The target was a putative lactoylglutathione lyase from Nitrospinota. The site was a patch of strands and adjoining loops, where acidic side chains surrounded a pair of phenylalanines, and the binder was an antibody Fv. The effects described here, contacts and outcomes alike, came from assessing the interfaces of computationally predicted structures, with nothing measured experimentally.

Target sequence: MKYAHTRFRVSNMDASLKFYRDVLGMKVVEESTSPRGSKLVFLQFPENDAELELCSFPDSGNVSVPEDLVHLAFEVDDLDVWMKRLKEGGAPITEGPTESRSGSRFLFTEDPDKYEIEIIQRGKP

Starting design: VH: QITLKESGPTLVKPTQTLTLTCTVSGFDVTRKSVHWIRQPPGKALEWLGVIFSDGNTDYNAAFMSRLTITKDNSKNQVVLTMNNMDPVDTATYYCARKMKNAPVFLYWGQGTLVTVSS VL: DIQMTQSPSSLSASVGDRVTITCKASQDIGIKVAWYQQKPGKAPKLLIYDNDLFLTGVPDRFSGSGYGTDFTFTISSLQPEDIATYFCQQHLETPFTFGQGTKLEIK

This is the structural model for those sequences.
């Protein structure tokens, strides 16, 4: 069994792509639009088989994400570089950075729908 | 920038009802919970309760019979009401917001000292 | 409710000293302890949660240790700016409860 993808329903596909594709640097690997205007976009980092699926359904209304319901976590080599990149891309830093004694650091940001995103720099041995 | 600020009376007579308002900015009370915590002079902090984003509440049982926490979403405010005040309720009252990953209080108001005396 | 018993209630030490403060939980809380610093007239400042996760800007001289019921907060080399009251919190379950605090002074 392999983990294939996580699906997020989004309110505005263009806004979400600005965050995941342009700010976070994910690659679009598949997209489709139905005749009724439903949109699917699959994104991936080259290092992973698992995908993030963004979906937009015209008839479902705006997305409302309660706090502490769900988050994704992405690992990076240098959190300071990514803090700068998030700020330049207009993404908020909503919590942190927080550091463990082992030197691991992490922070939280949010996408346009307030889906929570954790960015982690692991401590080096 | 996330800020919280308590406002209300600083002096209350015994048996009266205390009403304190927490005004928040940098987040929306419809999306995040707000906690009330007090500190009697020279004593430990006491967690009073929380109002959740959906308006549900959870109260410390020690205060539950006389404590009400409400909110006004349009003003981005949370209101503490405590009935039948007693001199032992003299304390600095804080509103606070927890971290995302743990129920620990990262964001605090400056606090307001409420004195209960004749 | 989970009681947090903190000791000592006050402590006087010299700059450069190792300072140790303890908290005991009335039941097993795993690693769910936080440590706060509070200066006079100010709101508490969160330093450490989940026993050893640090907030941005917390100096390396601060540390937390322990598991279950017995927890220790340590300042490895006391500095003049560390004068404050320090207290623990259990964050396993409501009502969240706090130690009574340790007032730290410089000799």
């Amino acid at each position: 069994m392999k983990y294939a993808h996580t699906r997020f329903r989004v309110s505005n596909m263009d806004a979400s792509l600005k965050f995941y594709r342009d700010v976070l640097g994910m690659k679009v690997v598949e997209e489709s639009t139905s005749p009724r205007g439903s949109k699917l976009v699959f994104l991936q980092f080259p290092e992973n088989d698992a995908e993030l699926e963004l979906c937009s359904f015209p008839d479902s209304g705006n997305v409302s994400v309660p706090e502490d319901l769900v988050h994704l976590a992405f690992e990076v080599d240098d959190l300071d570089v990514w803090m700068k990149r998030l700020k330049e891309g207009g993404a908020p830093i909503t919590e942190g950075p927080t550091e463990s004694r082992s030197g691991s650091r992490f922070l939280f940001t949010e996408d346009p729908d307030k889906y929570e995103i954790e960015i982690i720099q692991r401590g080096k041995p | 920038q996330i800020t919280l600020k308590e406002s209300g009376p600083t002096l209350v007579k015994p048996t009266q009802t205390l009403t304190l308002t927490c005004t928040v900015s940098g987040f929306d009370v419809t999306r995040k919970s707000v906690h009330w915590i007090r500190q009697p002079p020279g004593k430990a902090l006491e967690w009073l309760g929380v109002i959740f984003s959906d308006g549900n509440t959870d109260y410390n049982a020690a205060f539950m019979s006389r404590l009400t926490i409400t909110k006004d979403n349009s003003k981005n405010q949370v209101v503490l009401t405590m009935n039948n005040m007693d001199p032992v309720d003299t304390a600095t009252y804080y509103c606070a917001r927890k971290m995302k990953n743990a129920p620990v209080f990262l964001y605090w108001g400056q606090g307001t000292l409420v004195t209960v005396s004749s | 409710d989970i009681q947090m018993t903190q000791s000592p209630s006050s402590l006087s030490a010299s700059v450069g000293d190792r300072v140790t403060i303890t908290c005991k939980a009335s039941q097993d809380i795993g690693i769910k302890v936080a440590w706060y610093q509070q200066k006079p007239g100010k709101a508490p400042k969160l330093l450490i949660y989940d026993n050893d996760l640090f907030l941005t800007g917390v100096p390396d001289r601060f540390s937390g240790s322990g598991y279950g019921t017995d927890f220790t907060f340590t300042i490895s080399s006391l500095q003049p700016e560390d004068i404050a009251t320090y207290f623990c919190q259990q964050h396993l379950e409501t009502p969240f409860t706090f130690g009574q605090g340790t007032k730290l002074e410089i000799k």

Binder residues carry H: or L: for the heavy or light chain, target residues have no prefix, and numbering runs sequentially along each chain. At the start, CDR-H1 lay against Val65, Glu67 and Lys114, while CDR-H3 reached Asp68, Glu95, Phe108 and Glu116. CDR-L2 followed the stretch from Pro97 to Arg101. Each trial was built on, and compared with, the incumbent, meaning the best design up to that point.

Trial 1 put serine in place of H:Asn101, a CDR-H3 residue that rested against Phe108. Predicted binding was unchanged, and the incumbent stayed. The serine hydrogen-bonded to Glu95 through both backbone and side chain and touched Phe106, but H:Arg97 lost its salt bridge to Glu95. The gains and losses may have cancelled.

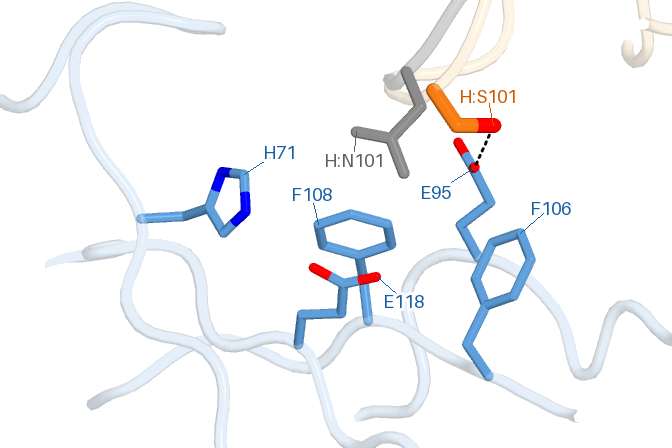
Serine (orange) in place of H:Asn101 (gray), with target residues including Glu95, Phe106 and Phe108 in blue. The close-ups each come from a single predicted structure, whose polar contacts are dashed; the text counts only contacts that most of the models share.

Trial 2 combined leucine in place of H:Lys98, which formed a salt bridge with Asp68, and threonine in place of H:Tyr107, which hydrogen-bonded to the Thr94 backbone. This CDR-H3 pair underperformed in silico and was dropped. The complex could not be modelled reliably. Removing a positive charge beside an acidic loop was a plausible cost, though either substitution could have contributed.

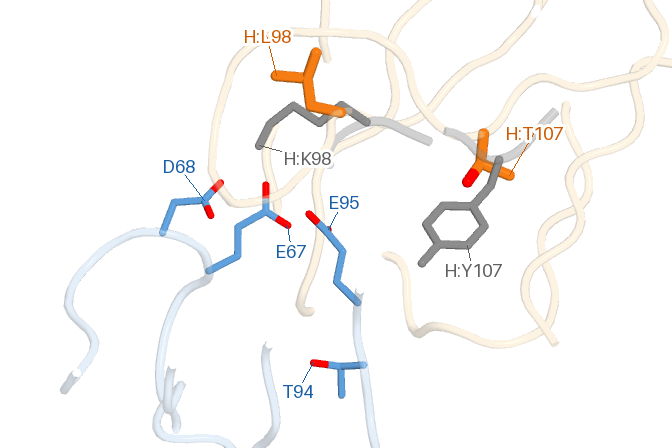
Leucine in place of H:Lys98 and threonine in place of H:Tyr107, with Glu67, Asp68, Thr94 and Glu95.

In trial 3, threonine stood in place of H-chain neighbour L:Tyr49, a framework residue lying against Thr98. Predicted binding held level, so the tyrosine remained. Threonine made no lasting target contact and H:Asn101 left Phe108, but H:Lys98 gained a salt bridge to Glu67 and H:Leu106 met Glu95, perhaps in compensation.

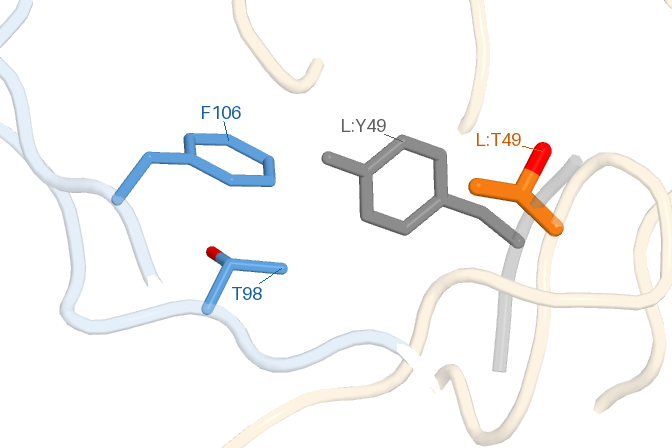
Threonine in place of L:Tyr49, with Thr98 and Phe106.

Trial 4 tested asparagine in place of H:Lys100, which touched Phe108, formed a salt bridge with Glu116 and hydrogen-bonded through its backbone to Glu95. The variant matched the incumbent in silico and was not kept. Asparagine preserved the backbone bond and lay against Glu95 and Phe108, while H:Arg31 lost its hydrogen bond to Val65. The lysine's charge thus seemed dispensable.

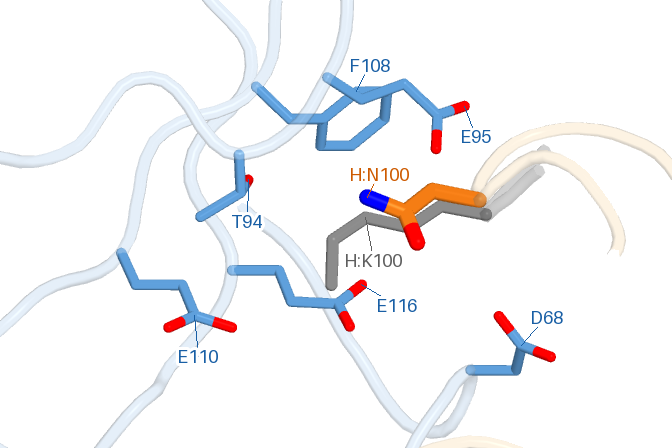
Asparagine in place of H:Lys100, with Glu95, Phe108 and Glu116.

Trial 5 introduced isoleucine in place of L:Thr56, a CDR-L2 residue that sat against Pro97 and hydrogen-bonded to its backbone. Predicted binding was essentially unchanged, and threonine stayed. Isoleucine still touched the proline without the hydrogen bonds, suggesting that nonpolar contact could serve about as well there.

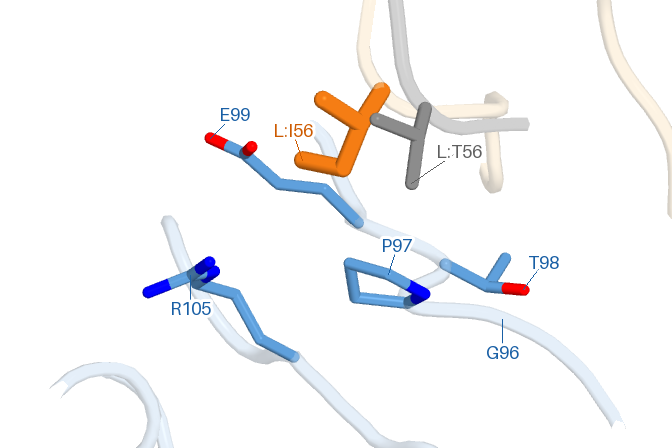
Isoleucine in place of L:Thr56, with Pro97, Thr98 and Glu99.

Trial 6 paired isoleucine in place of H:Lys100 with serine in place of H:Asn101. Both old residues touched Phe108, and the lysine also engaged Glu95 and Glu116. Predicted binding was improved, making this the incumbent. Isoleucine kept the backbone bond to Glu95 and fitted against Glu95, Phe108 and Glu116, while serine hydrogen-bonded to Glu95 and touched Phe108. H:Lys98 gained a salt bridge to Glu67 as H:Arg97 lost its own to Glu95. Since serine alone had been neutral, the gain probably needed the hydrophobic isoleucine beside Phe108, alone or in concert with serine.

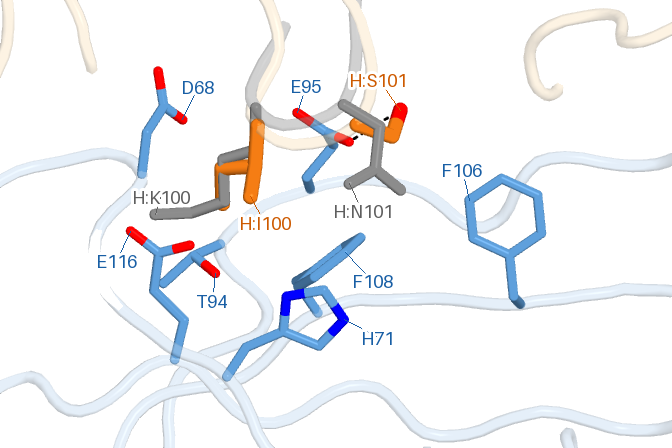
Isoleucine in place of H:Lys100 and serine in place of H:Asn101, with Glu95, Phe106, Phe108 and Glu116.

Trial 7 put glycine in place of H:Ile100, which lay against Glu95, Phe108 and Glu116. Predicted binding was sharply reduced, and isoleucine was retained. No dependable arrangement of the complex emerged. Glycine presumably left Phe108 uncovered and loosened the loop, whereas lysine, asparagine and isoleucine had all reached that ring.

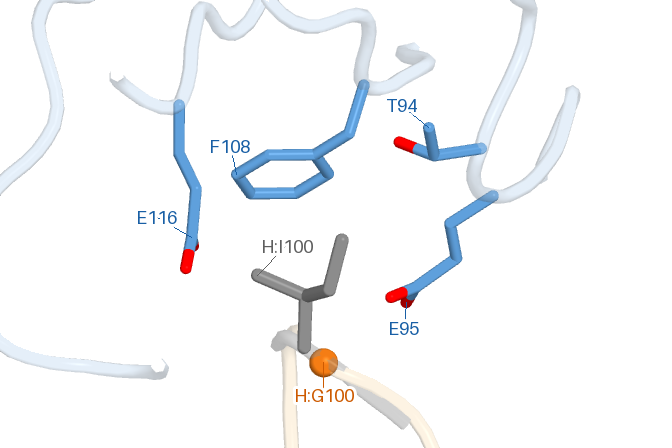
Glycine in place of H:Ile100, with Glu95, Phe108 and Glu116.

Trial 8 brought phenylalanine in place of H:Ser53, glutamate in place of H:Lys98 and isoleucine in place of L:Asp52. The CDR-H2 serine grazed Pro66 and Glu67, the lysine paired with Glu67 and Asp68, and the CDR-L2 aspartate skimmed Glu99 through Arg101. The set was predicted to impair binding severely and was discarded. Its contacts were too uncertain to read. Repulsion between the new glutamate and the acidic loop seemed likely, but its share could not be separated.

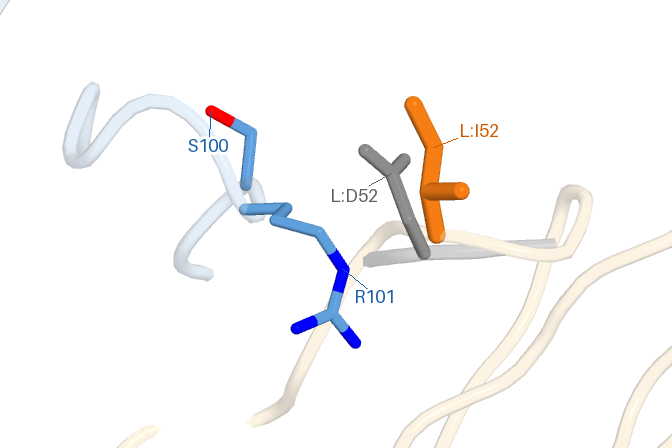
Isoleucine in place of L:Asp52, with Ser100 and Arg101.

Trial 9 used isoleucine in place of H:Lys32, a CDR-H1 residue that leaned on Glu67 and formed a salt bridge with Glu116. Predicted binding hardly moved, and the incumbent stood. Isoleucine kept the Glu67 contact, and H:Arg97 gained a salt bridge to Glu67. The link to Glu116 was apparently either worth little or compensated.

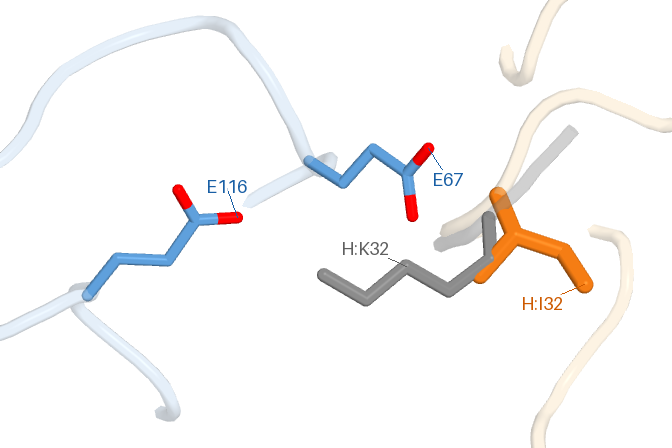
Isoleucine in place of H:Lys32, with Glu67 and Glu116.

Trial 10 combined phenylalanine in place of H:Lys32, asparagine in place of H:Asp54 and alanine in place of H:Met99. The lysine engaged Glu67 and Glu116, the CDR-H2 aspartate had no regular target partner, and the CDR-H3 methionine touched Glu95. The variant outperformed the incumbent in silico, and all three were carried forward. Phenylalanine lay against Glu67, asparagine remained unengaged, and alanine only brushed Glu67 and Glu95. H:Ser101 now reached Phe106 and H:Leu106 reached Glu95, while L:Phe54 left Ser100. CDR-H3 may have settled more snugly, but no single substitution could be credited.

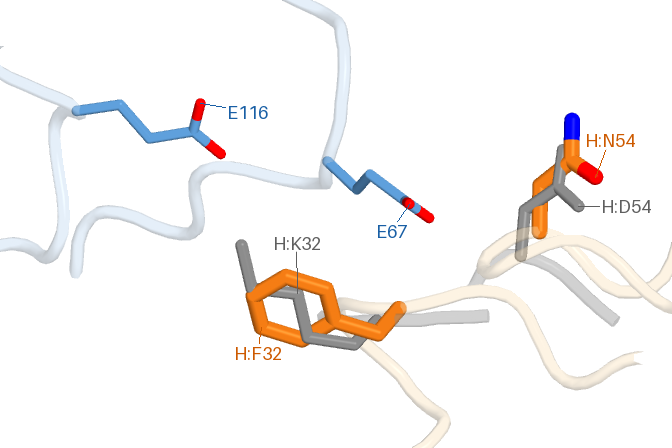
Phenylalanine in place of H:Lys32 and asparagine in place of H:Asp54, with Glu67 and Glu116.

Trial 11 tested lysine in place of H:Arg31, which hydrogen-bonded to the backbones of Val65, Glu67 and Lys114 and rested on Lys114. The substitution was predicted to improve binding and joined the incumbent. Lysine preserved those interactions, adding contact with Pro66 and a salt bridge to Glu116. Its compact ammonium group probably fitted among the carbonyls and the carboxylate better than arginine's broad guanidinium.

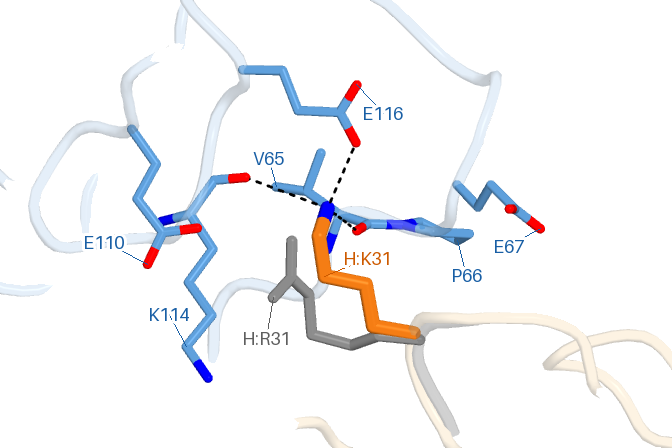
Lysine in place of H:Arg31, with Val65, Pro66, Glu67, Lys114 and Glu116.

Trial 12 put methionine in place of H:Lys98, the partner of Glu67 and Asp68, and glutamate in place of H:Tyr107, by then only grazing Thr94. Predicted binding was greatly reduced, and neither was kept. Neither new residue held a target contact, and H:Lys31 lost interactions with Val65, Pro66 and Glu67, although H:Arg97, H:Ile100 and L:Asp52 gained others. Losing positive charge while adding negative charge likely disfavored this acidic surface.

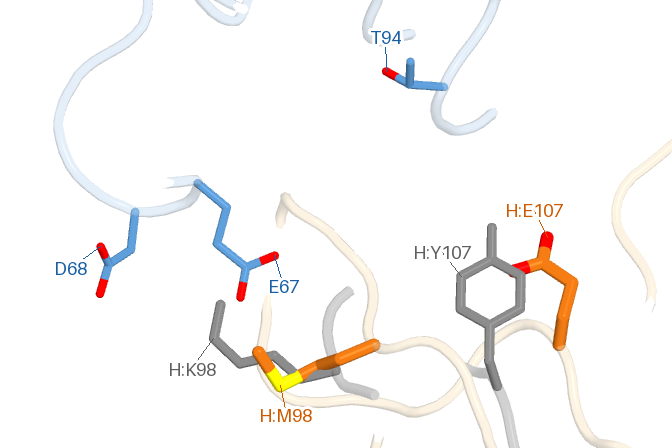
Methionine in place of H:Lys98 and glutamate in place of H:Tyr107, with Glu67, Asp68 and Thr94.

In trial 13, arginine went in place of H:Phe32, which lay against Glu67. It underperformed in silico, so phenylalanine stayed. Arginine formed a salt bridge with Glu116 but gave up Glu67, and H:Lys31 lost touch with Pro66. As trial 9 had suggested, contact with Glu67 seemed to matter more here than charge pairing.

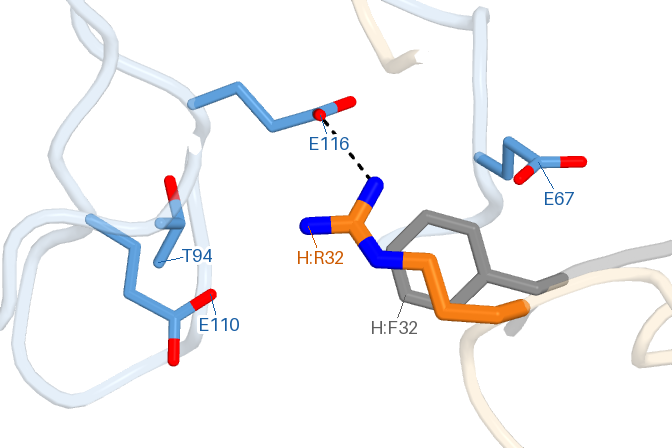
Arginine in place of H:Phe32, with Glu67, Glu110 and Glu116.

Trial 14 isolated glutamate in place of H:Tyr107, whose only contact was a glancing one with Thr94. Predicted binding was reduced, and tyrosine was retained. Glutamate found no consistent partner, so the contacts explained little. Longer-range repulsion or poorer support for the base of CDR-H3 may have been responsible.

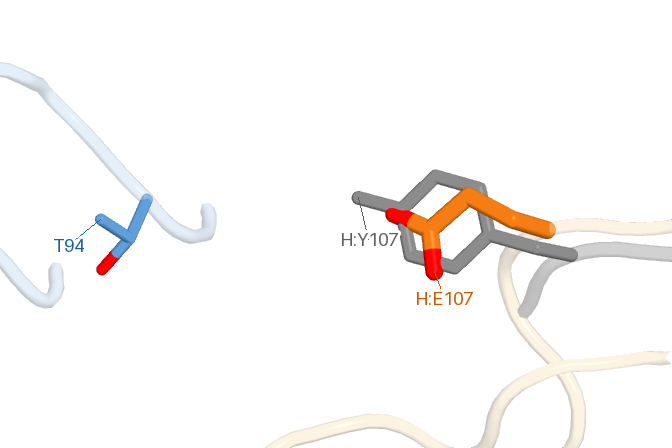
Glutamate in place of H:Tyr107, with Thr94.

Trial 15 paired histidine in place of H:Lys31 with asparagine in place of H:Lys98. The first lysine engaged Val65 through Glu67, Lys114 and Glu116, and the second Glu67 and Asp68. The pair underperformed by a wide margin in silico and was dropped. Histidine hydrogen-bonded to Val65, Glu67, Glu110 and Glu116, while asparagine scarcely reached Glu67. H:Ser33 lost a hydrogen bond to Glu67, and H:Ile100 gained contact with Glu116. Hydrogen bonds apparently could not replace the lysines' salt bridges.

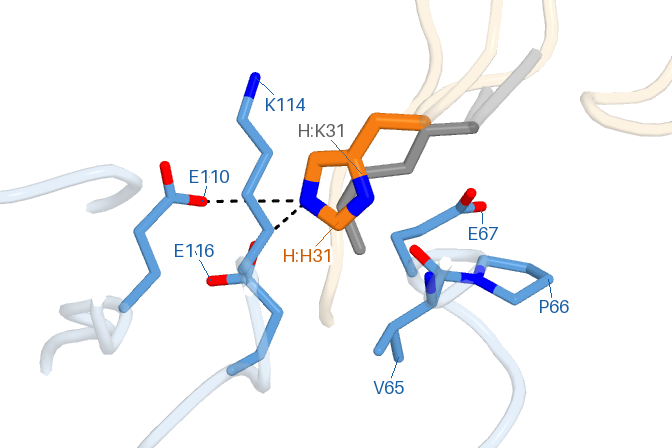
Histidine in place of H:Lys31, with Val65, Glu67, Glu110, Lys114 and Glu116.

Trial 16 introduced serine in place of H:Tyr107, at the edge of Thr94, and arginine in place of L:Asp52, which rested against Arg101. Together they were predicted to impair binding, and the incumbent stood. Serine made no persistent contact, and arginine only skimmed Glu99 through Arg101. Like charges near Arg101, the missing aromatic ring, or both could have accounted for the loss.

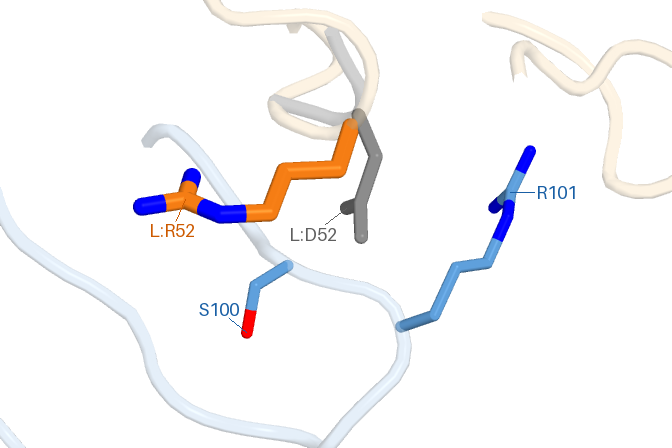
Arginine in place of L:Asp52, with Ser100 and Arg101.

Trial 17 combined methionine in place of H:Lys98, which paired with Glu67 and Asp68, and tyrosine in place of H:Ser101, which hydrogen-bonded to Glu95 and touched Phe106 and Phe108. Predicted binding was steeply reduced, and both were discarded. The binder could not be placed with any certainty. Tyrosine may have crowded the phenylalanines while methionine removed a useful charge.

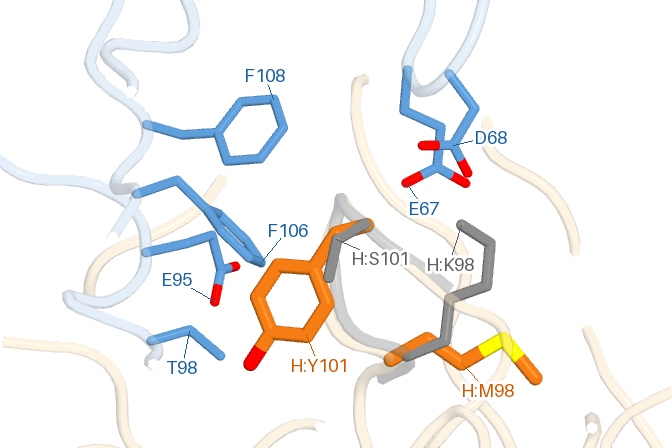
Tyrosine in place of H:Ser101 and methionine in place of H:Lys98, with Glu67, Asp68, Glu95, Phe106 and Phe108.

The best design overall was that of trial 11, which far outperformed the start in silico and had a confidently predicted interface. It carried H:Lys31, H:Phe32, H:Asn54, H:Ala99, H:Ile100 and H:Ser101, with the light chain unaltered.

Final design: VH: QITLKESGPTLVKPTQTLTLTCTVSGFDVTKFSVHWIRQPPGKALEWLGVIFSNGNTDYNAAFMSRLTITKDNSKNQVVLTMNNMDPVDTATYYCARKAISAPVFLYWGQGTLVTVSS VL: DIQMTQSPSSLSASVGDRVTITCKASQDIGIKVAWYQQKPGKAPKLLIYDNDLFLTGVPDRFSGSGYGTDFTFTISSLQPEDIATYFCQQHLETPFTFGQGTKLEIK

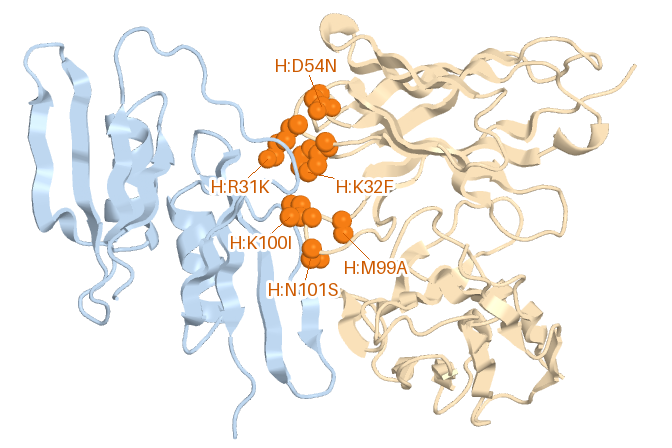
The final complex, with the target pale blue, the binder pale orange and side chains that differ from the start as orange spheres.

For this target, the predictions favored positive charge at particular places: lysine at H:31, between the Val65 loop and Glu116, and lysine at H:98, facing Glu67 and Asp68. Every variant lacking H:Lys98 fared worse, though it was never replaced alone. Elsewhere they favored close fit over extra salt bridges, with phenylalanine at H:32 against Glu67, and hydrophobic isoleucine at H:100 together with small, hydrogen-bonding serine at H:101 over Glu95 and the phenylalanines. The light chain held Pro97 through Arg101, partly by backbone hydrogen bonds, and tolerated the substitutions tried at L:49 and L:56.

The predictions argued against glycine at H:100, arginine at H:32 and glutamate in place of H:Tyr107. On the weaker evidence of combined substitutions, they also disfavored a neutral or acidic residue at H:98, a bulky one at H:101, and replacing L:Asp52 beside Arg101.